# Reading a Minibinder Interface on Shikimate Kinase

A phenylalanine on an exposed β-strand was the landmark of this site on shikimate kinase from Gammaproteobacteria, offering a binder both a backbone to pair with and an aromatic ring to lean against. The binder was a 94-residue miniprotein. All structures and outcomes here were computed, and none of the predicted effects on binding was checked by experiment.

Target sequence: MQQSRNIILIGPMGSGKSTIGKLLAKALEYEFVDSDHHIESSTGVTIPYIFEVEGESGFRDREEKAINELCQLENVILATGGGAIIRPENRAVLAASGTVLYLNIPPESQFERVRFDNQRPLLKNDDPQAVLTALYEARDPLYQEVADYIVFSDNIPPKIVVNGIIESIVQNKLPLPIWLVGNR

Starting binder: HSGRPRFYFPGGWFIEVSPREKPANAELLEKLSGLFDQRIEVGPKLSDEEKEEIERQLEELLEQAKNNPKLSSLVKVALALLESIKREKERLRQ

In the starting model, the binder's second strand formed backbone hydrogen bonds with that phenylalanine, target Phe152, and with Ile150. The following loop ran past target residues Gln144 to Asp148. The binder's first helix met target Arg60, Arg91 and Arg139, while its third helix rested near target Ala134. Each mutant was made from the running best and compared with it.

## 1. F14R

Binder Phe14, in the second strand, paired with the backbone of target Phe152 and packed against that residue. The mutant ranked about the same and was not kept. Arginine preserved both interactions, although binder Arg20 and Ser73 lost hydrogen bonds elsewhere. Strand pairing uses main-chain atoms, which probably made the ring dispensable.

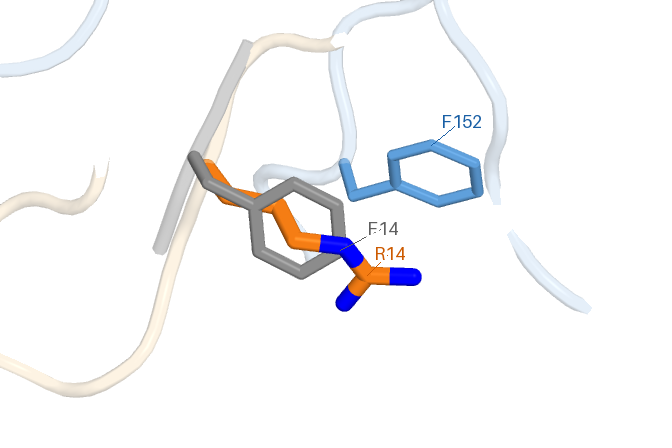
F14R is shown with the old side chain in gray, the new one in orange and target Phe152 in blue. In every panel, a dashed line is a polar contact in that particular model; the description keeps to bonds found in a majority of the models.

## 2. E41M

Glu41, in the binder's first helix, had no lasting contact with the target. With methionine the design ranked better and became the running best. Met41 lay against target Pro48, Phe51 and Arg120. A flexible, nonpolar side chain likely suited the proline and phenylalanine rings better than a carboxylate, which is costly to remove from water.

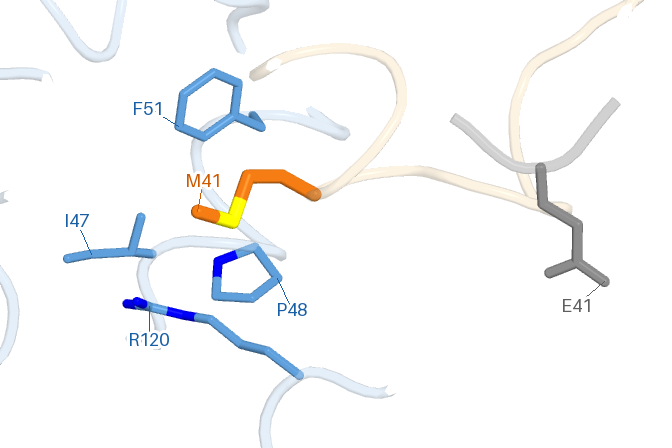
E41M is shown near target Ile47, Pro48, Phe51 and Arg120, with the old binder laid onto the new pose.

## 3. V17L

In the running best, Val17 of the binder's second strand touched target Tyr149 and Pro177. Leucine left the ranking essentially unchanged, so valine stayed. Leu17 held on to Tyr149 but not Pro177, suggesting that the extra carbon found nothing useful to fill.

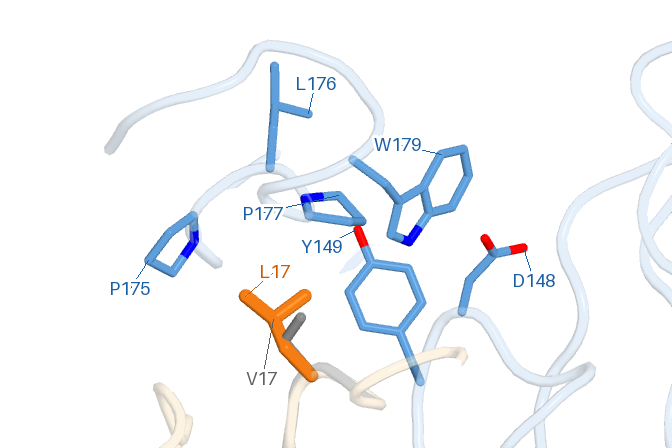
V17L is shown among target residues including Tyr149, Pro177 and Trp179.

## 4. L74Q

Leu74, on the binder's third helix, rested against target Glu137 and Ala138. This mutant ranked level with the running best and was set aside. Gln74 made no persistent target contact, and several binder contacts around target Lys173 to Pro175 also disappeared. The contacts did not explain why these losses cost so little.

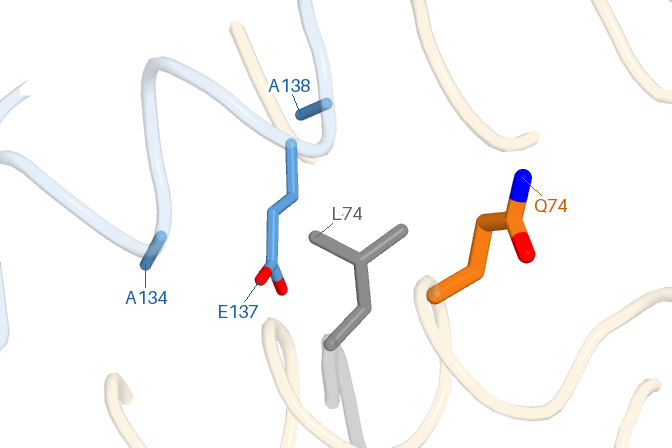
L74Q is shown beside target Ala134, Glu137 and Ala138.

## 5. S18N

The side chain of binder Ser18, in the loop after the second strand, hydrogen-bonded to the backbone of target Gln144 and Ala147. The residue also paired its backbone with Asp148 and touched Ala147, Asp148 and Ile150. Asparagine ranked no better or worse and was not adopted. It reproduced serine's hydrogen bonds, plausibly because a compact amide could stand in for the hydroxyl.

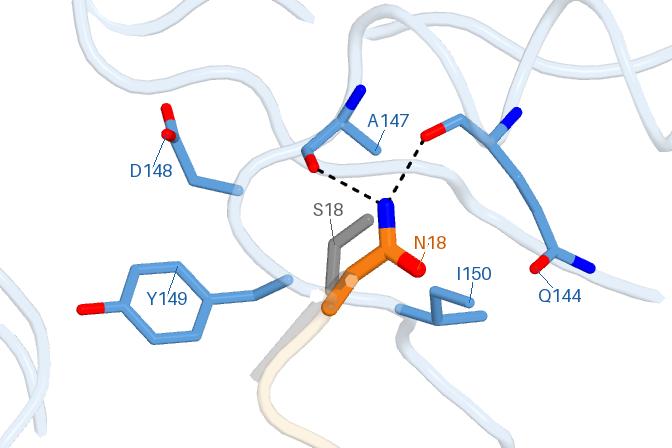
S18N is shown with target Gln144 and Ala147 through Ile150.

## 6. E21P

Glu21, in the same binder loop, only grazed target Pro141, Gln144 and Glu145. The ranking hardly moved, and glutamate remained. Pro21 settled against Gln144, but neighboring binder Arg20 lost its backbone hydrogen bond to that residue. Proline restricts the backbone, and here it seemed to trade one small interaction for another.

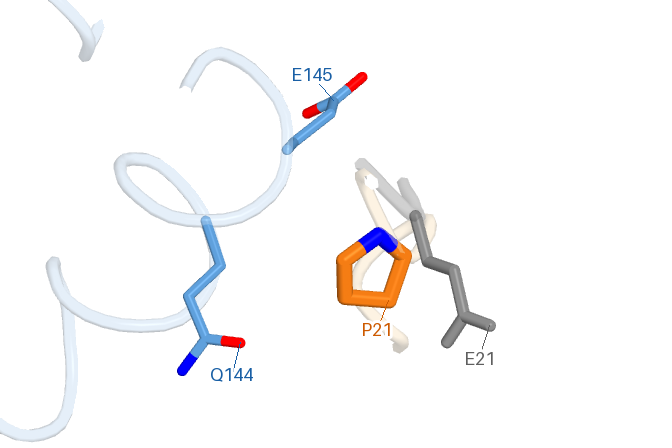
E21P is shown next to target Gln144 and Glu145.

## 7. K22R

Binder loop residue Lys22 leaned on target Glu145. The arginine mutant ranked on a par with the running best and was not carried forward. Arg22 formed a salt bridge with Glu145 but also approached target Arg91, so attraction and repulsion may have canceled.

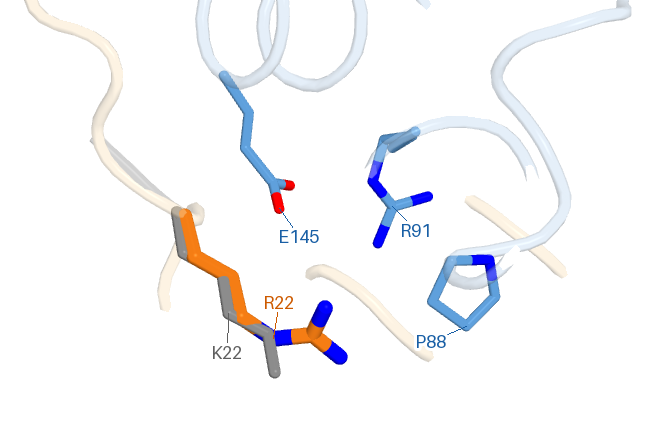
K22R is shown with target Pro88, Arg91 and Glu145.

## 8. S18A

This substitution removed the hydroxyl through which binder Ser18 bonded to the backbone of target Gln144 and Ala147. The design ranked much as before, and serine was retained. Ala18 lacked those bonds but kept the packing and the backbone pairing with Asp148. The hydroxyl's bonds apparently added little, perhaps because they merely replaced bonds to water.

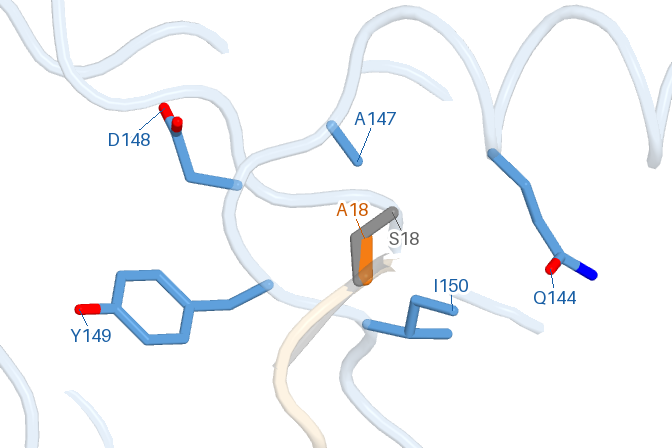
S18A is shown against target Gln144 and Ala147 through Ile150.

## 9. F14M

Binder Phe14, the strand partner of target Phe152, was next replaced by methionine. No real change in rank followed, and phenylalanine stayed. Met14 maintained the backbone pairing and the packing. With aromatic, charged and aliphatic side chains performing alike, the main chain probably mattered most here.

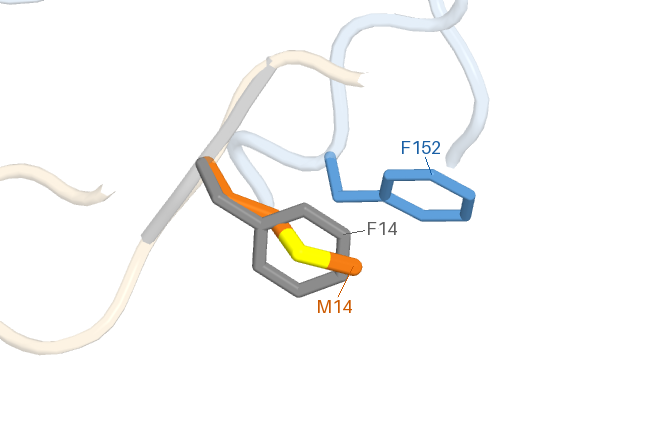
F14M is shown alongside target Phe152.

## 10. R6F

Arg6, in the binder's first strand, made only glancing contact with target Leu174. Phenylalanine ranked about equally and was dropped. The new ring merely brushed target Pro177, while nearby binder residues gained some contacts and lost others. Added hydrophobicity likely achieved little without a surface to bury it against.

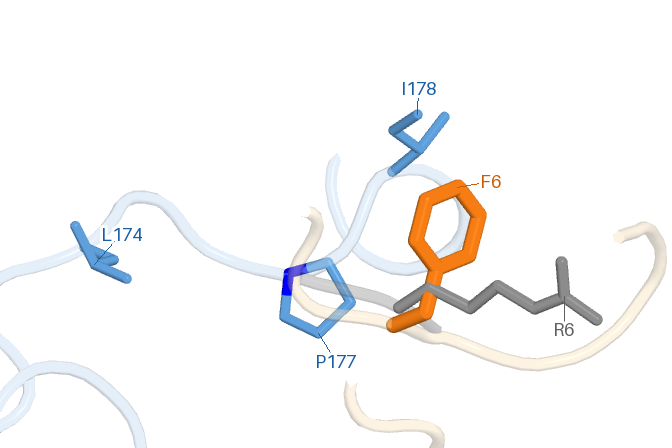
R6F is shown near target Leu174, Pro177 and Ile178.

## 11. E30K

Glu30, on the binder's first helix, touched target Ile86 and formed a salt bridge with Arg91. Reversing its charge gave a mutant that ranked far worse and was discarded. Lys30 still reached Ile86, but the salt bridge was gone. Losing that pairing and bringing a positive charge toward an arginine-rich surface was the likely cause.

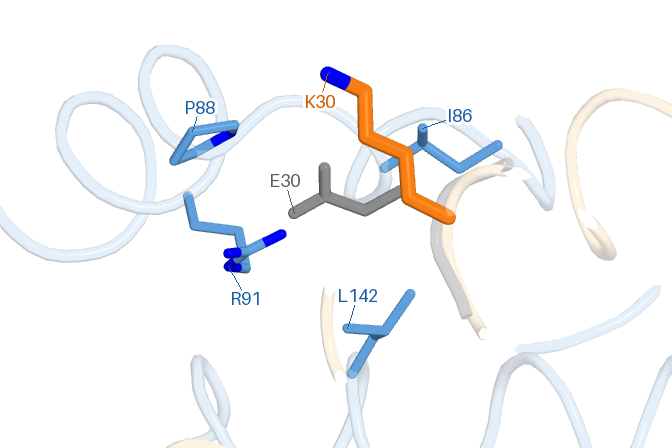
E30K is shown with target Ile86, Pro88, Arg91 and Leu142.

## 12. S18R

Binder Ser18, tucked against target Ala147, Asp148 and Ile150, was now changed to arginine. The mutant ranked worse, leaving the running best in place. Arg18 kept the pairing with Asp148 and hydrogen-bonded to Gln144, but no longer engaged Ala147. Binder Phe7 and Trp13 also lost some packing, despite gains elsewhere. Since alanine had been tolerated, arginine's bulk or charge was a likelier cause than the missing hydroxyl.

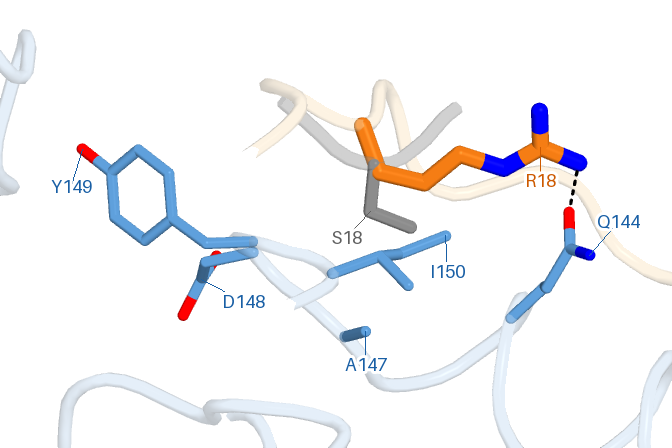
S18R is shown beside target Gln144 and Ala147 through Ile150.

## 13. K51L

Lys51 sat in the binder's second helix and made no sustained contact with the target. The leucine mutant ranked better, so the running best now carried E41M/K51L. Leu51 did not engage the target either, but binder Leu81 gained packing against target Asp126 and Val131, as did binder Trp13 against target Val151. Leucine may have steadied or shifted the binder's helices, though the contacts offered no direct explanation.

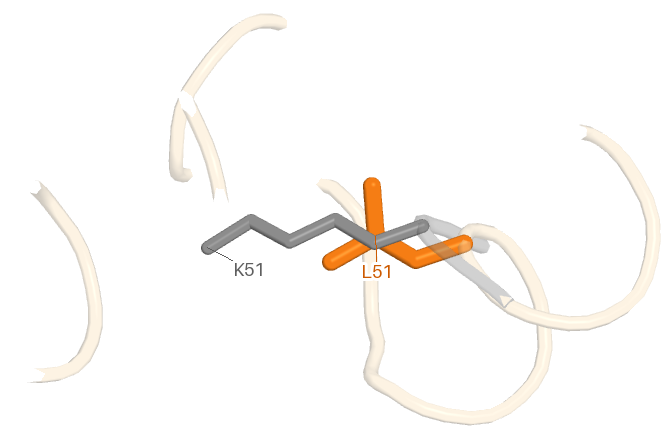
K51L is shown with no target residue near enough to draw.

## 14. L74Q

In the new running best, binder Leu74 touched target Ala134 as well as Glu137 and Ala138. This time glutamine ranked worse, and leucine was kept. Gln74 again had no stable target contact, and contacts along the binder's first helix shifted. Leucine's fuller packing in this background may have left more to lose, which would explain why the same substitution had earlier been neutral.

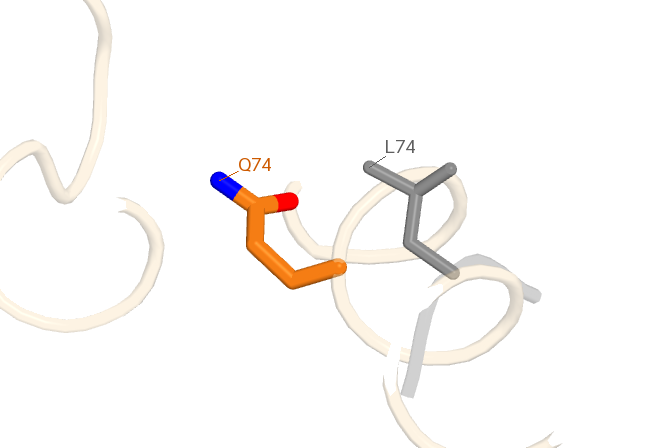
L74Q is shown with the old binder laid onto the new pose and no target residue close enough to draw.

## 15. E21P

Binder Glu21, still just skimming target Pro141, Gln144 and Glu145, was also changed in the new background. Once more proline ranked about the same and was not retained. Pro21 touched Gln144, and binder Arg4 gained a hydrogen bond to it, while binder Pro19 and Arg20 lost their contacts with it. These exchanges seemed to balance.

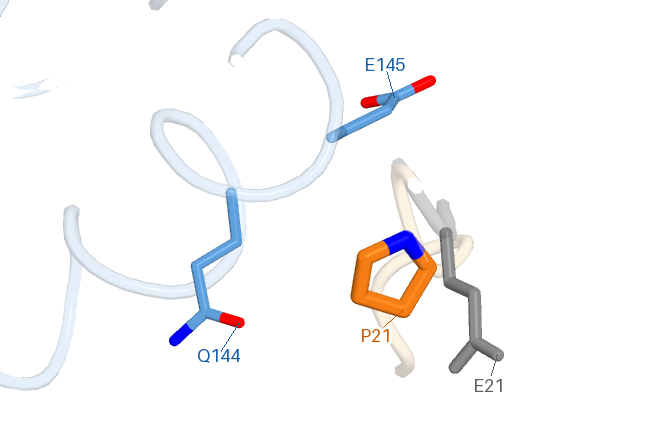
E21P is shown with target Gln144 and Glu145.

## 16. L29H

Leu29, in the binder's first helix, lay on target Ala138 and Pro141. With histidine the design ranked worse, and the substitution was rejected. Yet His29 kept both contacts, added target Leu142 and hydrogen-bonded to the backbone of Ala138. Burying a polar ring on this nonpolar patch probably cost more than the new interactions returned.

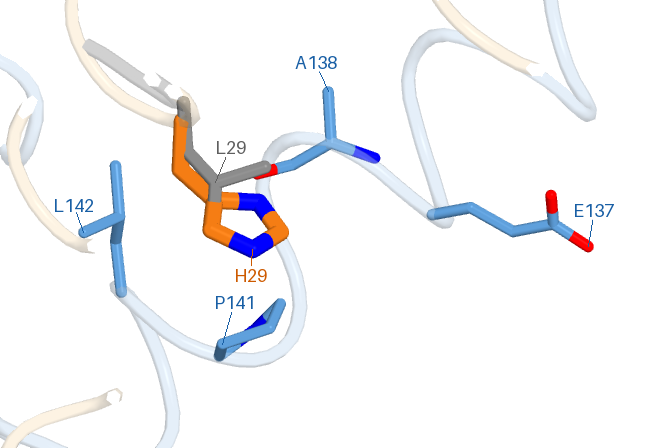
L29H is shown against target Glu137, Ala138, Pro141 and Leu142.

## The resulting design and what the target favored

The best design overall was E41M/K51L, which ranked far better than the start and had a confidently predicted interface.

Final binder: HSGRPRFYFPGGWFIEVSPREKPANAELLEKLSGLFDQRIMVGPKLSDEELEEIERQLEELLEQAKNNPKLSSLVKVALALLESIKREKERLRQ

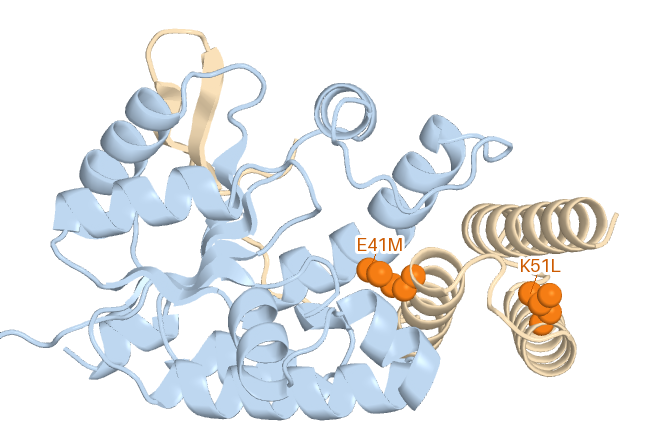
The final complex is shown with the target in pale blue, the binder in pale orange and the E41M/K51L side chains as orange spheres.

The predictions favored a binder that paired with the target's exposed strand and covered the neighboring surface with helices. Binder positions 14, 16 and 18 supplied backbone hydrogen bonds to target Phe152, Ile150 and Asp148. Position 14 accepted varied long side chains, whereas position 18 suited compact ones. Binder Trp13 and Ile15 covered hydrophobic surface around target Val151, and binder Asp37 formed salt bridges with target Arg60 and Arg139, although none of these binder positions was varied.

On the binder's helices, the models favored an acid at position 30 facing target Arg91, methionine at 41 against Pro48 and Phe51, and leucines at 29 and 74 over the patch around Ala138. Leucine at 51 helped from outside the interface. They disfavored a positive charge at 30, arginine at 18, histidine at 29 and, once Leu51 was present, glutamine at 74. Overall, predicted binding depended more on matching the local charge and polarity than on simply adding contacts.